The target was the toxin CcdB, a bacterial protein that poisons DNA gyrase. The site lay across a loop and the helices and strands beside it, and the binder was a 92-residue minibinder with three helices. Every complex described here was modelled, and every binding outcome was a prediction from those models, not a measurement.

The target sequence was: MQFIVYQYKRASHYKMFVDVQSDIVETPKRRMVIPLIESHHLSEKVNKTLFPLIRIDSEDYRLMTTELSSVPAEVIGEAIADLGDYADEIKDAINLMFWGI

The starting binder sequence was: NAALIAALERFIAVDEELLEAAAANPNPRRARARRFFRRDARRFIREDRQRIRALRRGETPPPGEGFPPDATELMVRDAIDQAEELIELLRQ

Predicted starting complex, target first:
């Protein structure tokens, strides 16, 4: 589901990921996702529009927008959070990556 | 399961390459991320070797933070793809 954060059901170098694929676009075997990493692992000097800060519970994460990929449905684990409140920031990051806007 | 074991052996090899890429990266702004990815890669290599040994003996793999005991070859291949992309990122 779009803007829901999930755990990986396999070994992953990232903590978790957000589904960014529109719910109208049906691809039963795969979803388009962006991984999340704890923000303290990154420099404070990253592009904050491209890598927006996202707070989940009491921890800050960065959206690793340049690492957008598809994952097979089998690796989508438990839902952790809903990032609907970050939809504009996520869309801005994706637009910057693909269109420079 | 020979195909699953072969995929796990390839994932170990990719994580060993990731350790080398993280160690060789000169960018000091990513030093904390590099240490984080190296620690994860070492943990996955250790767990995957244990998993392969259990699978060759027909035993249930031990629990770990990487793959579930019933992991499929598809899940391992997807982990390989992610690690290969991370290696490319670390070499920039």
């Amino acid at each position: 589901m779009q803007f829901i954060v999930y755990q990986y059901k396999r070994a992953s170098h990232y903590k978790m990921f957000v589904d960014v694929q529109s719910d109208i676009v049906e691809t039963p075997k795969r979803r388009m996702v962006i991984p999340l990493i704890e923000s303290h692992h990154l420099s404070e000097k990253v592009n904050k529009t491209l890598f927006p800060l996202i707070r989940i519970d009491s921890e800050d994460y960065r959206l690793m927008t340049t690492e957008l990929s598809s994952v097979p449905a089998e690796v989508i684990g438990e839902a952790i959070a809903d990032l609907g409140d970050y939809a504009d920031e996520i869309k801005d990051a994706i637009n910057l990556m693909f269109w420079g806007i | 399961n020979a195909a699953l074991i072969a995929a796990l052996e390839r994932f170990i090899a990719v994580d060993e390459e990731l350790l080398e890429a993280a160690a060789a990266n000169p960018n000091p702004r990513r030093a904390r991320a590099r240490r984080f990815f190296r620690r994860d890669a070492r943990r996955f290599i250790r767990e995957d070797r244990q998993r392969i040994r259990a699978l060759r003996r027909g035993e249930t793999p031990p629990p770990g933070e990487g793959f579930p005991p019933d992991a499929t070859e598809l899940m391992v291949r997807d982990a390989i793809d992610q690690a290969e992309e991370l290696i490319e990122l670390l070499r920039q």

On the target, the site comprised the loop from Tyr8 to Tyr14, a patch formed by Ile37 and the stretch from His40 to Ser43, and a region containing Glu67, Pro72, Glu74 and Val75. Each design was made from, and compared with, the best variant up to that point, termed the baseline. Mutations always refer to the binder.

The mutation p.Ala33Leu, in helix 2, was expected to improve binding. Alanine had rested against target His41, whereas leucine reached target Leu42 and made a backbone hydrogen bond with His41. Binder Arg32 also exchanged its contact with target His40 for a hydrogen bond to the Leu42 backbone and a salt bridge with Glu44. The larger nonpolar side chain probably seated the helix better on this patch, and the design became the baseline.

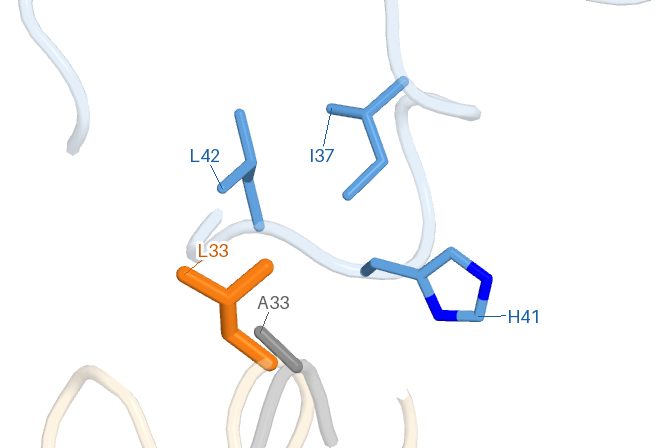
The p.Ala33Leu mutation is shown with the old side chain in gray, the new one in orange and target Ile37, His41 and Leu42 in blue. Here and below, any dashes link polar atoms that lie close in one sampled model; only those that persist from model to model count as bonds in the text.

As I interpreted the prediction, p.Asp15Leu in helix 1 was a large loss for binding. Aspartate had formed a hydrogen bond with target His13, which a leucine side chain cannot do. The variant could not be placed reliably on the target, so the need for a polar partner here remained an inference. Asp15 was retained.

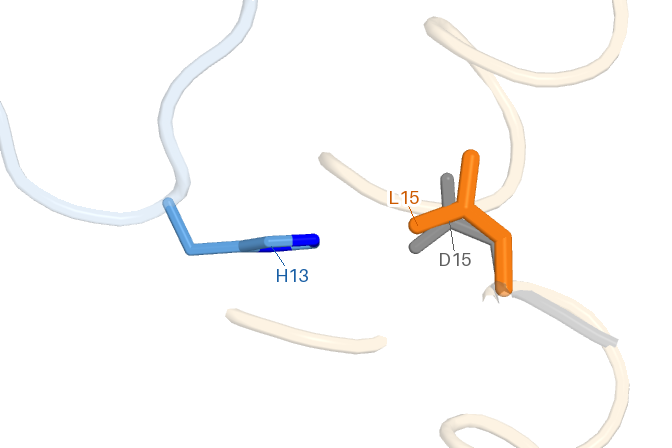
The p.Asp15Leu variant is laid onto the earlier design's pose, next to target His13.

Computationally, the binder carrying p.Gln82Asn in helix 3 bound far less favorably than the baseline. Glutamine had hydrogen-bonded to target Arg10, Ser12 and the His13 backbone while lying against Tyr14. With asparagine, no dependable binding arrangement emerged. The amide group was the same but sat on a chain one methylene shorter, which suggested that reach mattered to this network.

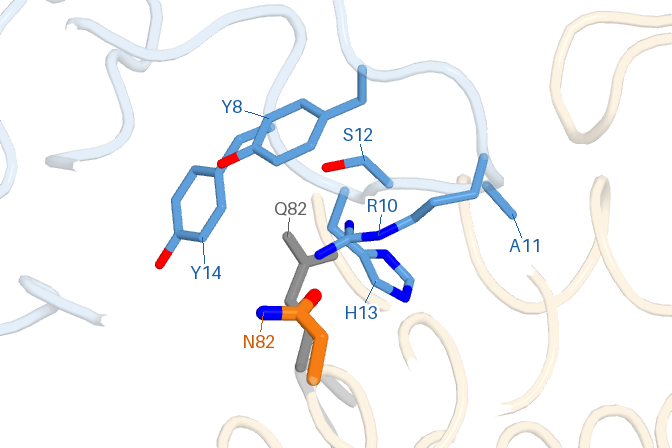
The p.Gln82Asn mutation is shown with target Tyr8 and Arg10 to Tyr14.

My reading of the model for p.Leu86Ile, also in helix 3, was a probable gain in affinity. Both side chains lay against target His13 and Tyr14, so the contacts did not explain the difference. Isoleucine branches closer to the backbone and may have fitted the two rings more closely. Ile86 joined Leu33 in the baseline.

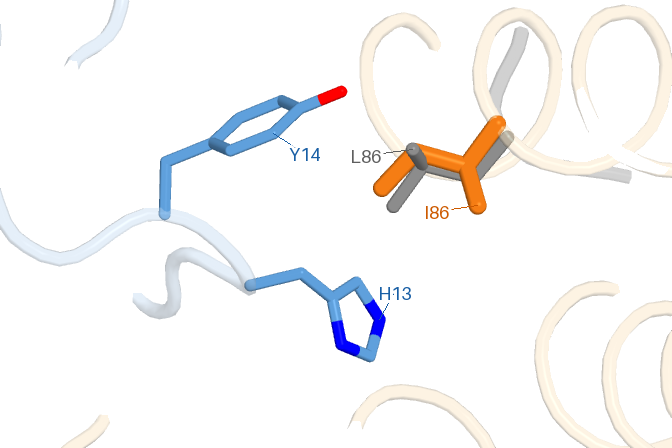
The p.Leu86Ile mutation is shown beside target His13 and Tyr14.

The helix 3 mutation p.Asp78Trp was expected to weaken binding greatly. Aspartate had formed a salt bridge with target Arg10 and touched Pro72 and Val75, but the tryptophan variant gave no trustworthy complex. Loss of the negative charge, the bulk of the indole ring, or both could have been responsible, and the mutation was not kept.

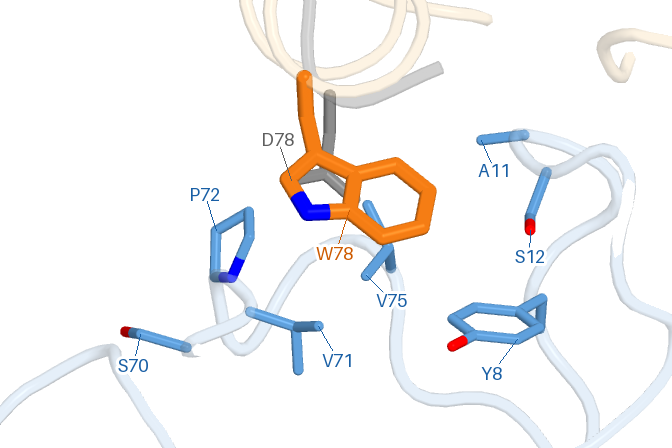
The p.Asp78Trp mutation is shown with target residues including Tyr8, Ser12, Pro72 and Val75.

In my view, p.Leu18Phe in helix 1 amounted to a predicted loss for binding. Phenylalanine kept the contact that leucine had made with target His13, but binder Asp40 no longer touched that histidine. The larger, more rigid ring may have disturbed the way neighbouring binder residues shared His13. The baseline was unchanged.

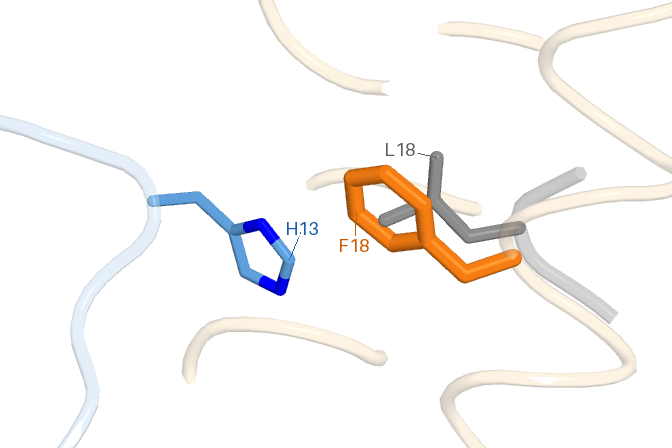
The p.Leu18Phe mutation is shown against target His13.

In the calculations, the design carrying p.Glu65Asp and p.Gln82Glu bound more favorably than the baseline. In the binder loop between helices 2 and 3, Glu65 had made no lasting contact and Asp65 only grazed target Ala11, although adjacent binder Gly66 gained a backbone hydrogen bond with target Arg10. Glu82 preserved the glutamine's hydrogen bonds to target Ser12 and the His13 backbone, and now formed a salt bridge with Arg10. Adding charge at the same chain length was a plausible benefit, but neither mutation was tested alone, so the credit could not be assigned. Both were carried forward.

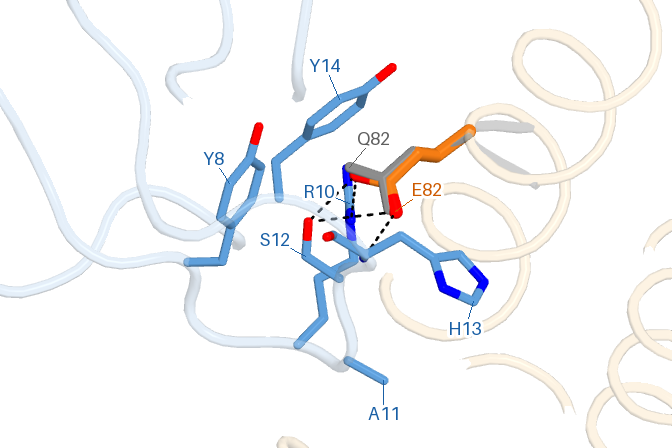
The p.Gln82Glu mutation is shown with target Tyr8 and Arg10 to Tyr14.

On this baseline, p.Glu82Ser was expected to weaken binding severely. Serine only brushed target Arg10 and Tyr14, without the glutamate's salt bridge or hydrogen bonds, and binder Phe37 lost contact with target Ile37. As with asparagine, a polar group on a short side chain appeared insufficient, and Glu82 stayed.

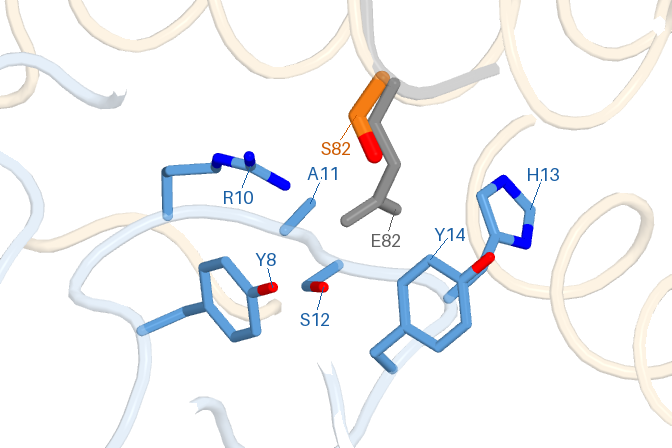
The p.Glu82Ser mutation is shown beside target Tyr8 and Arg10 to Tyr14.

I took the prediction for p.Leu74Lys, early in helix 3, as a large loss for binding. Leucine had lain against target Pro72 and Glu74, whereas lysine touched only the glutamate and formed no salt bridge with it. Nonpolar contact with the proline ring therefore seemed more useful than a positive charge near an acidic residue.

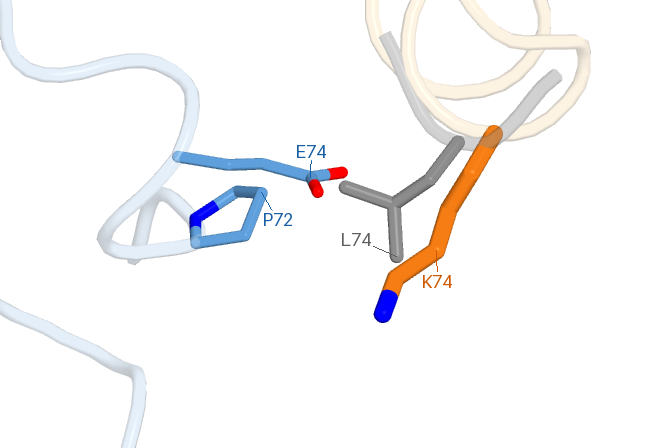
The p.Leu74Lys mutation is shown with target Pro72 and Glu74.

My assessment of p.Ala79Trp in helix 3 was a probable steep fall in computed affinity. Alanine had made only marginal contact with target Arg10 and Ala11, and with tryptophan the binder's position became uncertain. A lightly contacting residue need not border empty space, and this one probably had no room for an indole. Alanine was kept.

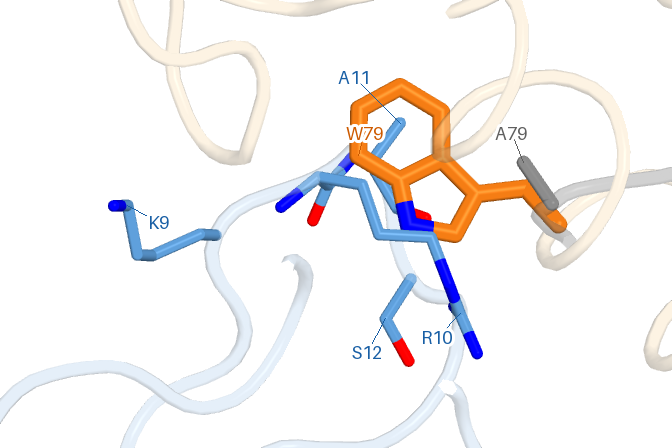
The p.Ala79Trp variant is laid onto the earlier design's pose, beside target Lys9 to Ser12.

Computationally, the design combining p.Phe11Tyr in helix 1 with p.Arg32Phe in helix 2 bound much less favorably than the baseline. Tyr11 still touched target Ala11. Arg32 had hydrogen-bonded to the backbone of target His40 and Leu42 and rested on His41, whereas Phe32 lay against Ile37. The binder shifted, its Leu33 losing hold of target His41 and Leu42, and its Phe36 leaving His41. Removal of the arginine's hydrogen bond donors could have released helix 2, although a contribution from the tyrosine could not be excluded. Neither mutation was retained.

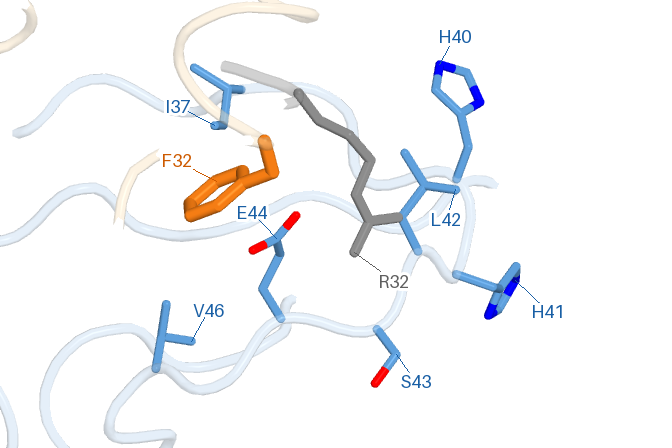
The p.Arg32Phe mutation is shown with target Ile37, His40 to Glu44, and Val46.

The mutation p.Glu82Tyr was expected to impair binding sharply. No reliable complex was obtained to compare with the glutamate's network at target Arg10, Ser12 and His13. Tyrosine offered length and a hydroxyl group, but its broad ring presumably could not fit against the loop as a slender, flexible chain did.

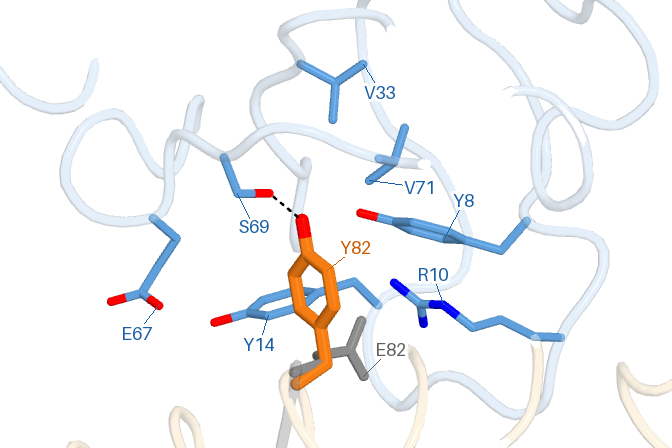
The p.Glu82Tyr mutation is shown with target residues including Tyr8, Arg10, Tyr14 and Glu67.

As I saw it, the reversion p.Leu33Ala was a large predicted loss for binding. Alanine kept the backbone hydrogen bond with target His41 but no longer reached Leu42. Binder Phe37 and Asp40 also lost their respective contacts with target Ile37 and His13, while binder Met75 gained one with target Val75. Since the backbone bond survived, the value of leucine probably lay in its side chain steadying helix 2, and it remained in the baseline.

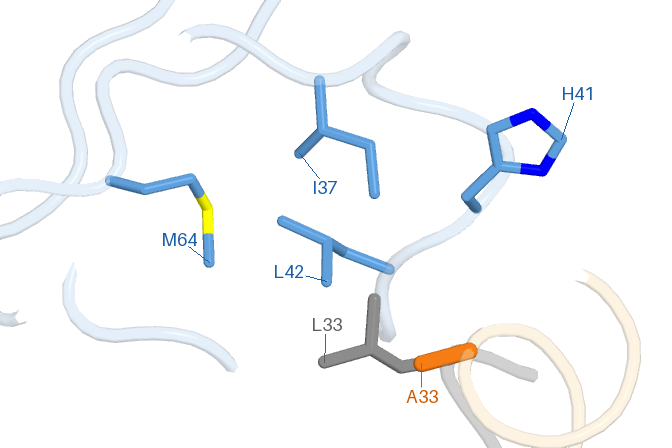
The p.Leu33Ala mutation is shown with target Ile37, His41, Leu42 and Met64.

In the model, the binder carrying p.Phe44Asn in helix 2 bound far less favorably than the baseline. Phenylalanine had covered target Ala11, Ser12 and His13, whereas asparagine scarcely reached Ala11 and His13. Binder Asp78 also lost contact with target Val75. A small polar amide apparently could not replace the broad surface that the ring presented to the loop.

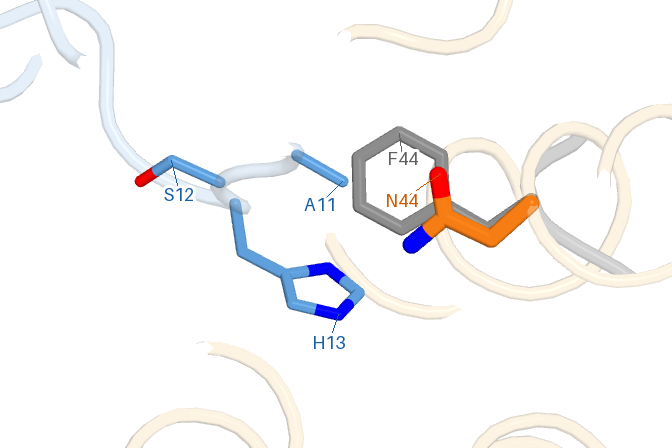
The p.Phe44Asn mutation is shown beside target Ala11, Ser12 and His13.

My reading of p.Phe44His together with p.Glu82Phe was a probable large loss in modelled affinity. The pair replaced both the ring covering target Ala11 to His13 and the carboxylate paired with target Arg10, and no credible binding mode was found. The other results at binder position 82 made phenylalanine a likely liability there, but the effect of histidine at position 44 could not be separated. The baseline stood.

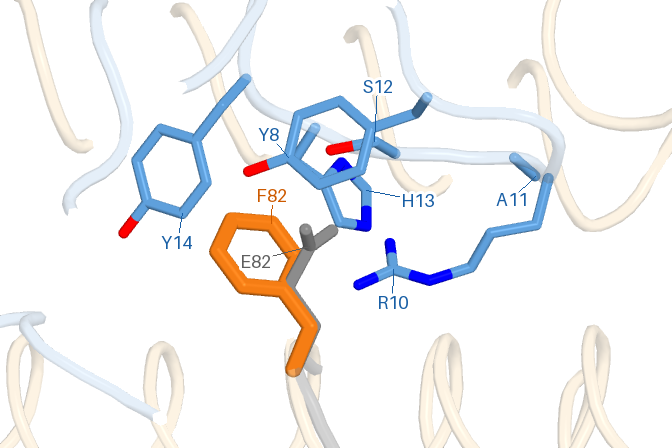
The p.Glu82Phe mutation is shown with target Tyr8 and Arg10 to Tyr14, with the variant laid onto the earlier design's pose.

The combination of p.Leu74Lys and p.Ala79Leu was expected to weaken binding substantially. The original residues had lain against target Pro72 and Glu74 and close to target Arg10 and Ala11, respectively, but the variant's placement was too uncertain to assign new contacts. Lysine alone had already been very unfavorable, so this design said little about leucine at position 79. Neither mutation was kept.

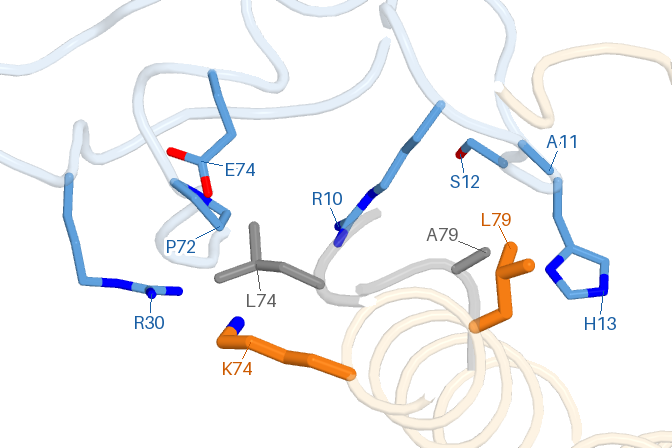
The p.Ala79Leu and p.Leu74Lys mutations are shown with target Arg10 to His13, Arg30, Pro72 and Glu74.

The best design overall carried p.Ala33Leu, p.Glu65Asp, p.Gln82Glu and p.Leu86Ile. It was predicted to bind far better than the starting binder, and its interface was modelled with confidence.

Its sequence was: NAALIAALERFIAVDEELLEAAAANPNPRRARLRRFFRRDARRFIREDRQRIRALRRGETPPPGDGFPPDATELMVRDAIDEAEEIIELLRQ

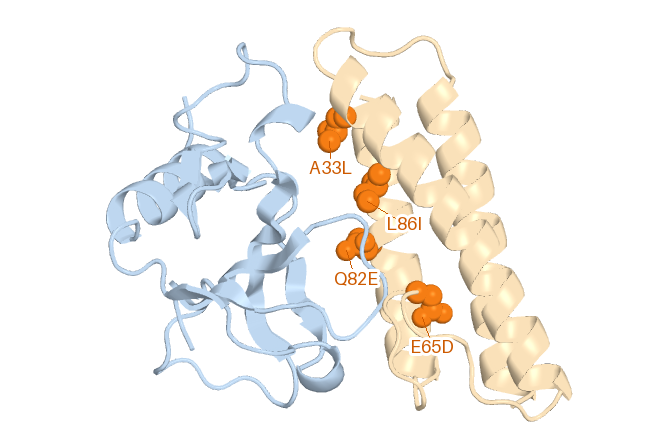
The whole final complex is shown with the target in pale blue, the binder in pale orange and the side chains that differ from the start as orange spheres.

Taken together, the predictions favored a binder that surrounded the target loop from Arg10 to Tyr14 with both polar and nonpolar groups. Binder position 82 was best served by a long, slender polar side chain, with glutamine workable and glutamate present, alongside Asp65, in the best design. Binder Asp78 supplied a further negative charge for target Arg10, and binder Asp15 a hydrogen bond to target His13. Around these, the models favored an aromatic ring at binder position 44, leucine over phenylalanine at 18, isoleucine over leucine at 86, and alanine over tryptophan at 79.

On either side of the loop, the predictions favored leucine at binder positions 33 and 74, against target Leu42 and Pro72 respectively, and less certainly an arginine at 32 able to bond to the target backbone. They argued against short or aromatic residues at 82, hydrophobic replacements for the aspartates at 15 and 78, and trading the nonpolar contacts at 33, 44 and 74 for smaller, polar or charged side chains.